Side-chain substitutions in a minibinder against a Streptosporangium anti-sigma factor antagonist

The target, an anti-sigma factor antagonist from Streptosporangium (possibly one domain of it): MTLVSLTCQYLPGGTVARVAGEVDATNSVRLLASLDQAHPRPQEPLLLDLSALTFLDSSGLRTLLDTRARLAAAEGRLHLVAPHERVRRLLDLTGLAGSFEVHHTLDEAVTAAGLQATACSGSAIA

The starting minibinder, 79 residues: SAAEEAERLAREKAEKIEESEAWIRENVEDPALRRRALRKLPGFVEIMIEALGRPEAGEEGFVEMVRYEEEWAEERRAQ

Folding the sequences together gives this model.
């Protein structure tokens, strides 16, 4: 059984969602549903922190694209933060590297999204 | 209309899948990789058309992605 967890931090005007663990076909649909529930205002930026993500396959790529499409339909933006080099390689191989805004750090993503960082905590349920 | 658009997208997906299956069968020599690529192909085509509006990824890139995913999974199992 592949385990993934989602931890959310809410900023004024945006959401930071950290994905930890492994994403594959056994949990990718559930992750998509969790992201939809955690970020109910799709016009606001979603900052998806991938720094603790240790495995991602094409099912996980589908979740990222579906999330991006949902946000784009509302003119919101998806930001990927600190993806592991292997995730970046998958994006390159599939021709999807240009489809996502990718940042090396959360601070960069917060600035790019026009948000202001605050000290707060959130919880996620996977 | 929405119905005409949906039917057009379905035809586009089916045509791309057929073309790419033929390419994979002809050009991928490794039987295990070929089987795995054929299995994953319809879902990938759906993603590309729905997410990007047209199929832009080439068959070579798709097949390399399938190879890379398996190598990554294998490395995880070996540890």
């Amino acid at each position: 059984m592949t385990l993934v967890s989602l931890t959310c931090q809410y900023l004024p005007g945006g959401t930071v969602a950290r994905v930890a663990g492994e994403v594959d076909a056994t949990n990718s649909v559930r992750l998509l549903a969790s992201l939809d529930q955690a970020h109910p205002r799709p016009q606001e930026p979603l900052l998806l922190d991938l720094s603790a993500l240790t495995f991602l396959d094409s099912s996980g790529l589908r979740t990222l694209l579906d999330t991006r499409a949902r946000l784009a339909a509302a003119e919101g933006r998806l930001h990927l933060v600190a993806p592991h080099e292997r995730v970046r390689r998958l994006l390159d191989l599939t021709g999807l590297a240009g489809s996502f805004e990718v940042h090396h750090t959360l601070d960069e993503a917060v600035t790019a999204a026009g948000l202001q960082a605050t000290a707060c905590s959130g919880s996620a349920i996977a | 209309s929405a119905a005409e658009e949906a039917e057009r997208l379905a035809r586009e997906k089916a045509e791309k899948i057929e073309e790419s299956e033929a390419w994979i069968r002809e050009n991928v020599e490794d039987p295990a990789l070929r089987r795995r690529a054929l299995r994953k192909l319809p879902g990938f085509v759906e993603i590309m058309i729905e997410a990007l509006g047209r199929p832009e990824a080439g068959e070579e890139g798709f097949v390399e992605m399938v190879r890379y995913e398996e190598e990554w999974a294998e490395e995880r199992r070996a540890q």

The site combined a hydrophobic patch on the target's helices (L65, L90, L93, L96), nearby arginines (R62, R86, R89) and loop residues E22, F55 and D57. The binder met it with its second and third helices. Every structure and effect here was computed, by predicting complexes and comparing their interfaces, and none was measured. Each candidate was made from the best design so far, the incumbent, and judged against it.

The first candidate was E69R, in helix 3. The glutamate lay against target D57 and hydrogen bonded to both the backbone and side chain of S58. The prediction was for a probably worse binder. The arginine found a salt bridge to target D24 and touched F55, but the pose shifted, and binder F44, L52 and M65 lost contacts with target T94 or L96. The S58 hydrogen bonds had likely helped hold the binder in register.

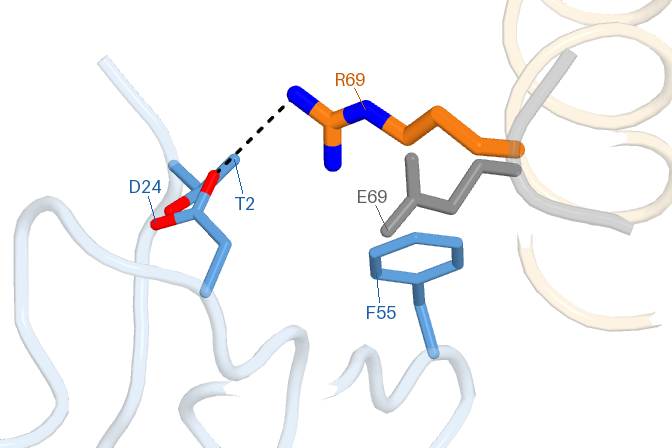
E69R with target T2, D24 and F55 in blue, the old side chain gray and the new one orange, and the old binder laid onto the new pose. Only one of the repeated predictions is pictured each time, with dashes for its possible hydrogen bonds; only those that persist from model to model count as bonds in the text.

Next came R76H, near the end of helix 3, where the arginine rested on target E22 and formed a salt bridge with it. This variant was predicted to be less able to bind. Histidine only grazed E22. Being shorter and mostly uncharged, it probably replaced neither the arginine's reach nor its ion pair.

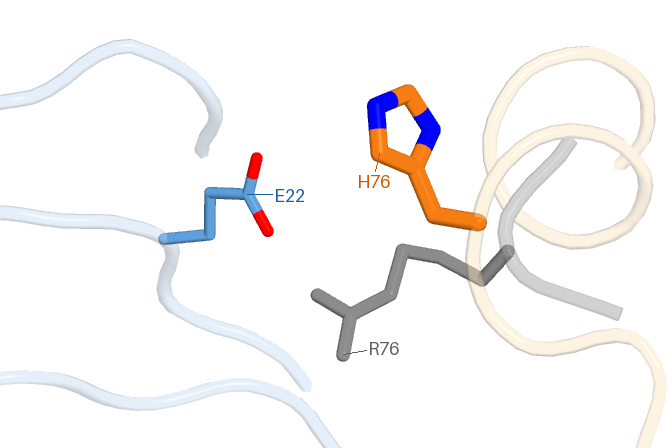
R76H with target E22, the old binder laid onto the new pose.

I47E changed a helix 2 isoleucine that leaned against target R62. Modelled binding went down. The glutamate still touched R62 but made no salt bridge, and binder Y68 gained a hydrogen bond to the backbone of target R86. The likely cost was an unpaired charge at the edge of the hydrophobic patch.

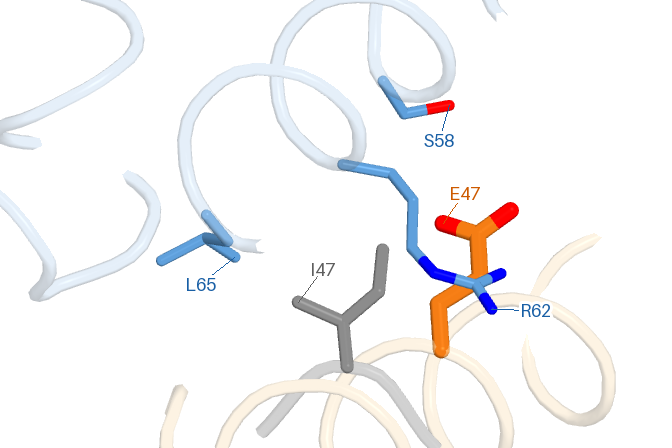
I47E with target S58, R62 and L65.

A turn further along, E50Y replaced a glutamate that formed a salt bridge with target R62. In silico, this should lower affinity. The tyrosine had no lasting contact with the target, so the ion pair was apparently given up for nothing.

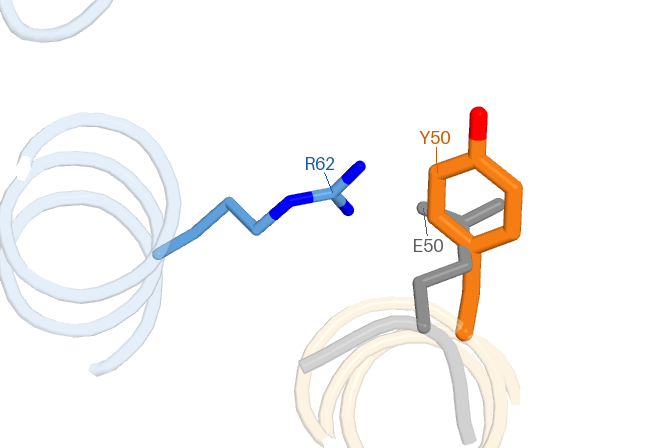
E50Y with target R62.

L52R altered a helix 2 leucine that sat against target L96. The predicted bond with the target was weaker than the incumbent's. The arginine settled on no target residue, suggesting that a long, charged side chain was a poor match for this nonpolar spot.

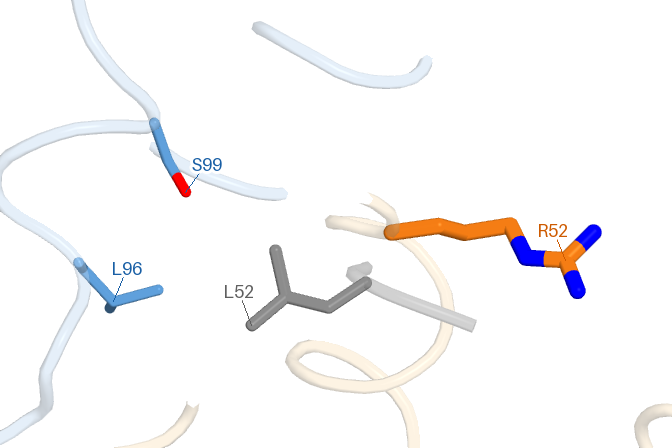
L52R with target L96 and S99.

In helix 3, E64F replaced a glutamate lying on target L93. The modelled verdict was probably a worse binder. The phenylalanine reached target R89, L90 and L93, but the pose moved. Binder Y68 and W72 picked up F55 and E22 while losing R89 and R86, respectively, and binder M65 left T94. Fitting the ring seems to have disturbed more than it added.

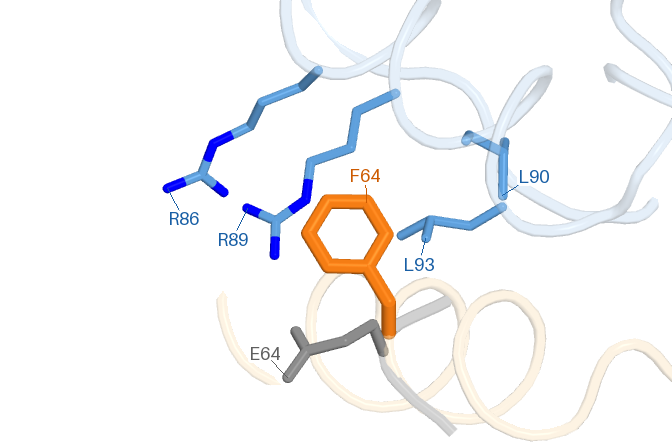
E64F with target R86, R89, L90 and L93, the old binder laid onto the new pose.

E75D shortened, by one methylene, the helix 3 glutamate that paired with target R86. The variant was expected to be less able to bind. Aspartate kept the charge but held no contact, presumably because it could not span the gap.

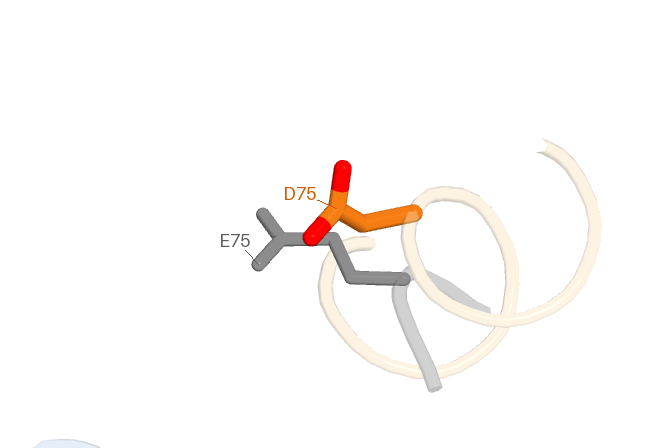
E75D with the old binder laid onto the new pose and no target residue near enough to draw.

R76G removed the side chain that lay on target E22 and formed a salt bridge to it. Computed binding fell. Glycine made no stable contact, although binder A57 gained one with target T94. Losing the long side chain probably left this end of the helix less well anchored, and glycine also tends to destabilize helices.

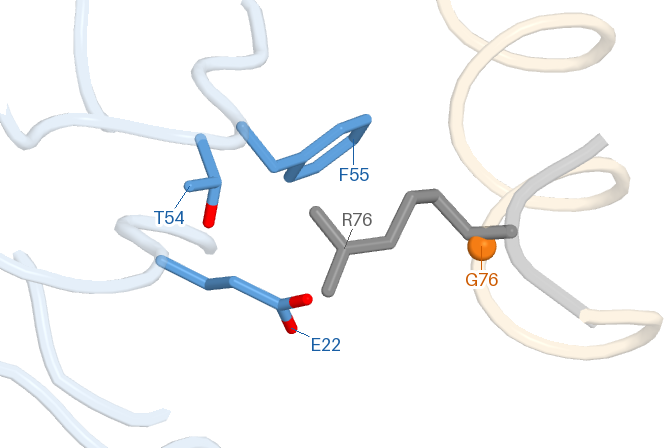
R76G with target E22, T54 and F55.

I47M returned to the isoleucine beside target R62. In silico, it should raise affinity. Methionine kept R62 and also reached target L61 and L65. Its unbranched, flexible chain likely extended into hydrophobic surface that isoleucine missed. Binder L52 slipped off target L96, and binder E50 came close to the like-charged target D66, but the candidate became the incumbent.

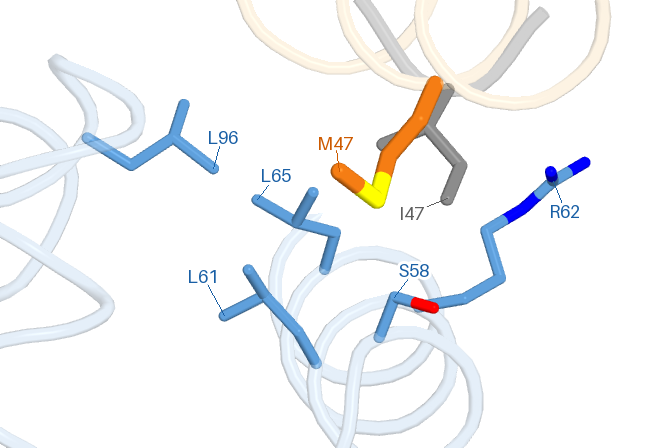
I47M with target S58, L61, R62, L65 and L96.

E56P changed a binder loop residue with no consistent target contact. The predicted bond was about as strong as the incumbent's. Proline also stayed clear of the target, which probably explains the tolerance. Elsewhere, binder W72 gained target V87 and binder E69 lost a hydrogen bond to S58. The substitution was not kept.

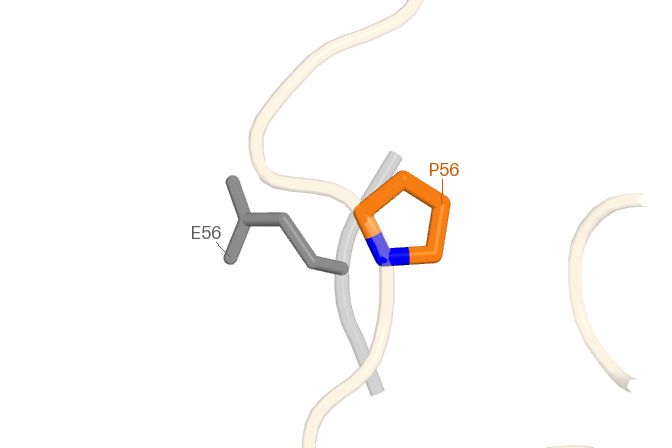
E56P, with no target residue near enough to draw.

E75L put leucine in place of the glutamate paired with target R86. The model's call was probably a worse binder. Leucine merely brushed R86, while binder W72 lost target L56, and binder A73 and R76 lost F55. Together with E75D, this suggested that the position needed both negative charge and length.

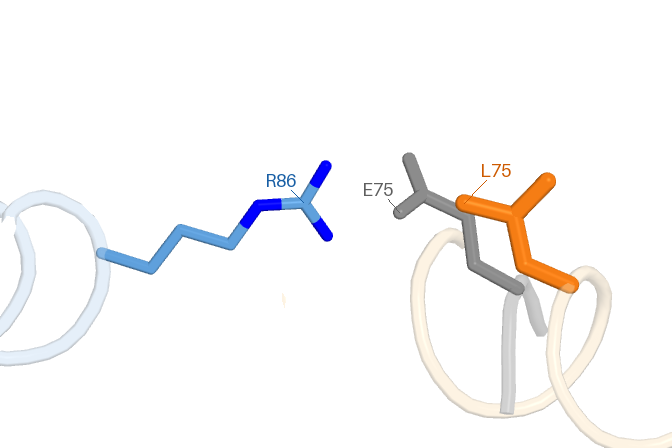
E75L with target R86.

K40W changed a helix 2 lysine in only marginal contact with target S58. This variant was predicted to leave the binder less able to bind. Tryptophan found no regular partner, and binder L52 regained target L96. The contacts did not explain the decline.

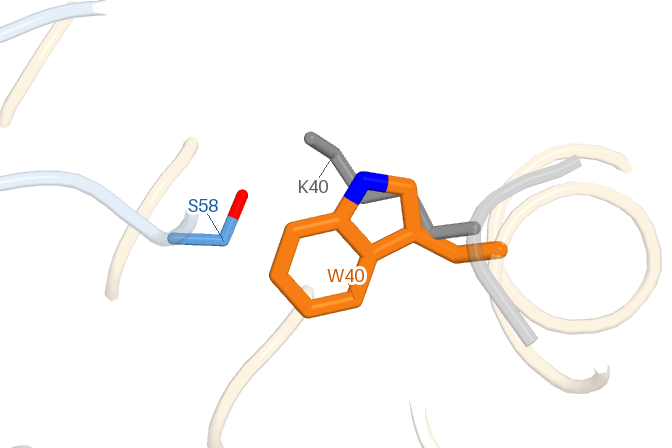
K40W with target S58.

L52V shrank a leucine that, in this incumbent, only skimmed target S99. Modelled binding stayed about level. Valine made glancing contact with target L65, R68, L96 and S99, binder A57 gained T94, and binder E50 moved away from D66. A smaller nonpolar residue was apparently acceptable where arginine had not been. The incumbent stayed.

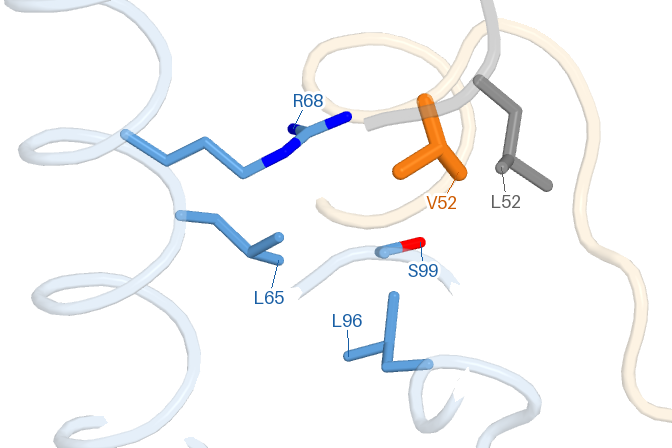
L52V with target L65, R68, L96 and S99.

E64R reversed the charge of the glutamate resting on target L93. In silico, this should leave affinity about unchanged. Arginine lay on L93 too, so the contact probably relied on the flexible aliphatic stem that both residues have and phenylalanine lacks. It was not carried forward.

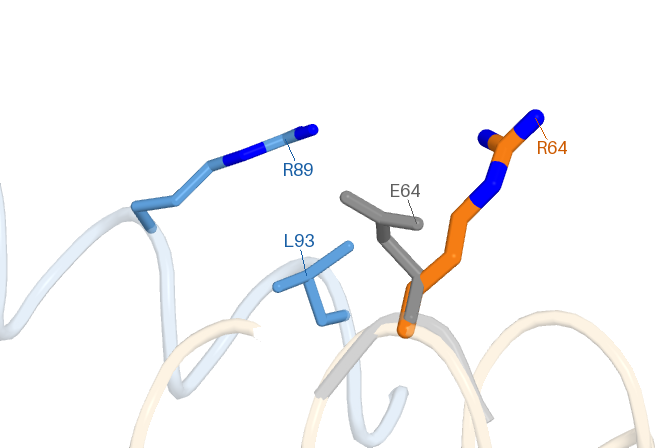
E64R with target R89 and L93.

Y68D replaced a helix 3 tyrosine spread across target R86, R89, L90 and L93. The computed bond was stronger than the incumbent's. Aspartate touched only R89, but formed a salt bridge with it. Binder L52 recovered target L96, and binder W72 added H84 and V87. A charge matched to the arginine was likely worth more than the ring's broad contact, and less bulk may have let the neighbors settle. The new incumbent was I47M/Y68D.

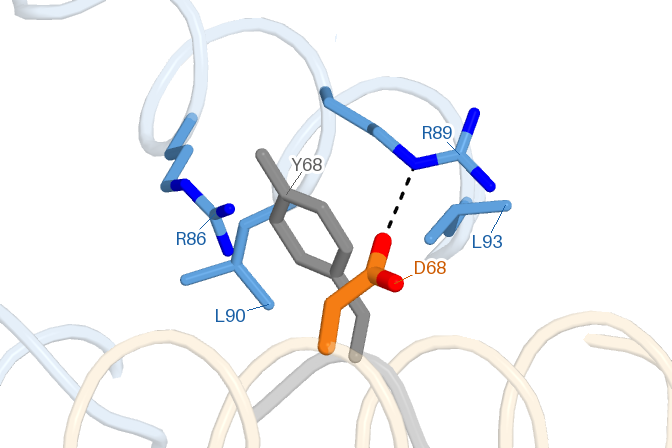
Y68D with target R86, R89, L90 and L93.

R76M changed an arginine that by then touched target E22 and F55 and formed salt bridges with E22 and D24. The prediction was a probably neutral change. Methionine retained only F55. The ion pairs were thus dispensable in this background, and the earlier results with histidine and glycine may have reflected lost length as much as lost charge. The incumbent kept its arginine.

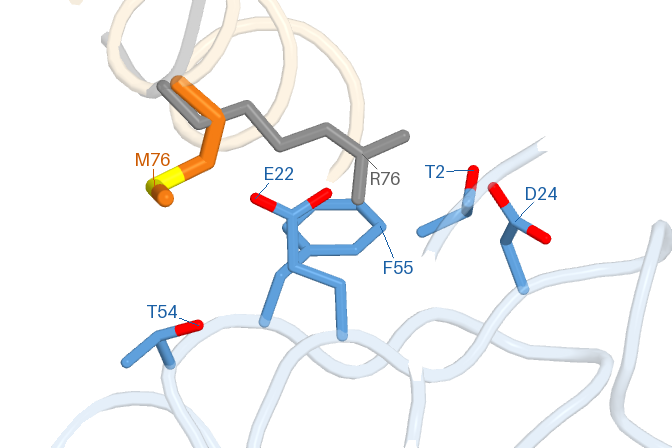
R76M with target T2, E22, D24, T54 and F55.

A51I enlarged a helix 2 alanine that faced target L65. The variant was expected to be about as able to bind. Isoleucine added target R62 and binder E50 drew away from D66, but binder L52 lost L96 and binder E69 lost a hydrogen bond to S58. Gains and losses plausibly cancelled, and alanine was retained.

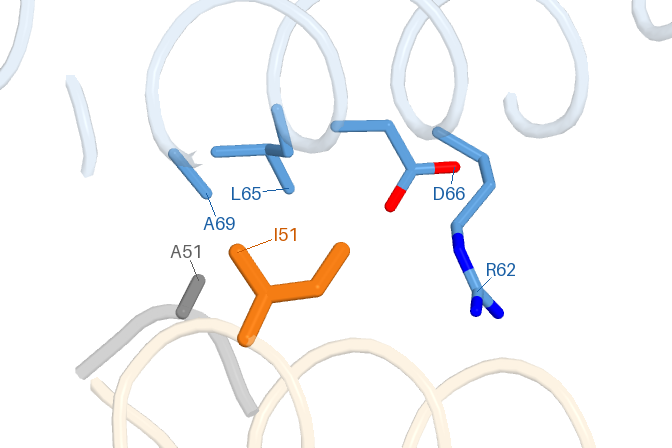
A51I with target R62, L65, D66 and A69.

W72H replaced a helix 3 tryptophan that hydrogen bonded to the backbone of target T54 and touched T54, F55, L56, H84, R86 and V87. Predicted binding went up. Histidine kept F55 and made a hydrogen bond to target E22, while the backbone of binder A51 gained one to target R68. Binder M65 lost T94, A73 lost F55, and D68 lay less snugly against R89 while keeping its salt bridge. A compact polar ring may have suited this partly acidic edge better, though with so much contact lost that explanation is tentative. W72H joined the incumbent.

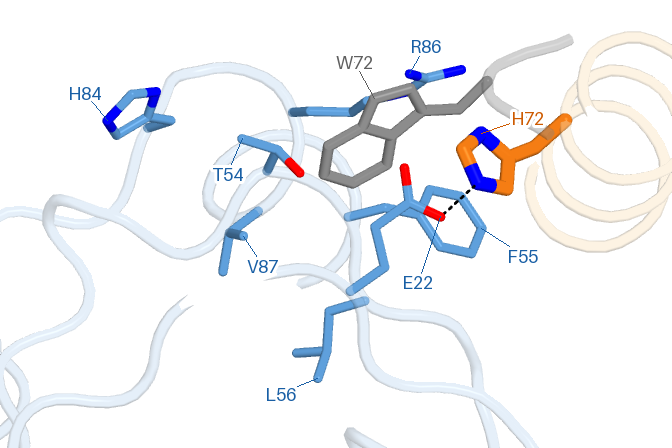
W72H with target E22, T54, F55, L56, H84, R86 and V87.

A51K changed the alanine that sat against target L65 and now also hydrogen bonded to target R68 through its backbone. In silico, it should lower affinity. Lysine kept L65 and formed a salt bridge with target D66, but the backbone bond disappeared, as did the salt bridge between binder E50 and target R62. New contacts from binder A57 to T94 and R76 to T2 did not compensate. Since isoleucine had been tolerated, the trouble was probably lysine's charge or reach upsetting the pairing around R62.

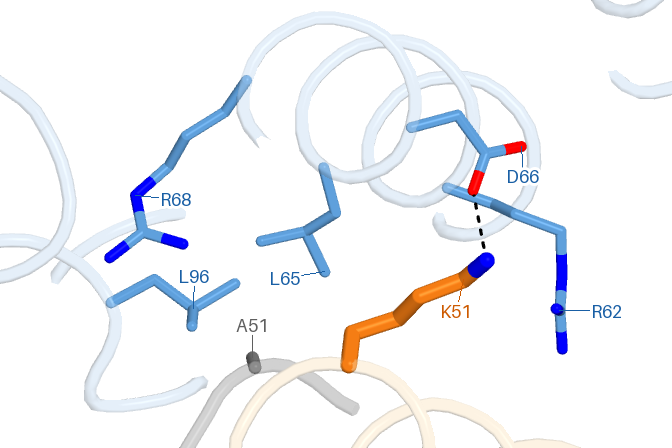
A51K with target R62, L65, D66, R68 and L96.

The best design overall was I47M/Y68D/W72H: SAAEEAERLAREKAEKIEESEAWIRENVEDPALRRRALRKLPGFVEMMIEALGRPEAGEEGFVEMVRDEEEHAEERRAQ

It was predicted to bind far better than the starting design, and its modelled interface was a confident one.

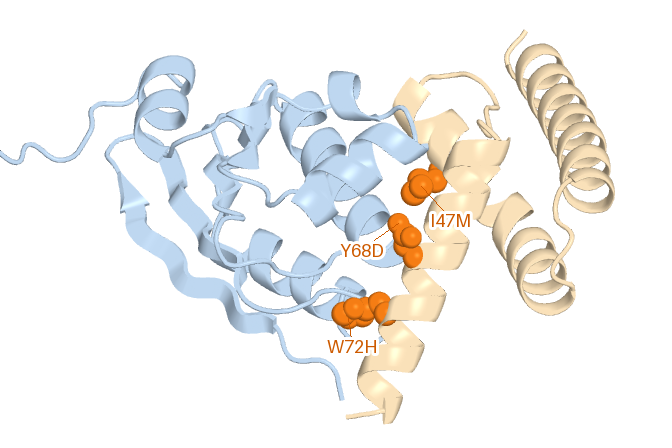
The whole final complex, with the target pale blue, the binder pale orange and the side chains that differ from the start as orange spheres.

Against the target's hydrophobic patch, the predictions favored nonpolar side chains of moderate size. Methionine at binder position 47 reached target L61, R62 and L65, with alanine or isoleucine at 51 beside L65 and leucine or valine at 52 near L96. Binder F44, M48 and M65 covered target T94, L96 and L90, respectively, but were never varied.

Around that patch, the predictions favored acids able to reach the target's arginines: binder E50 for R62, D68 for R89 and the full length of E75 for R86. Binder E64 also paired with R89 in the final design, though arginine there had been tolerated earlier. At the target's loops, they favored binder E69 hydrogen bonded to S58, histidine at 72 between E22 and F55, and a long, flexible residue at 76, either arginine or methionine.

The predictions argued against glutamate at 47, lysine at 51, arginine at 52 or 69, and shorter side chains at 75 or 76. They also disfavored large aromatics: introducing one at 40, 50 or 64 lowered modelled binding, while replacing those at 68 and 72 with smaller residues that had a specific polar partner raised it.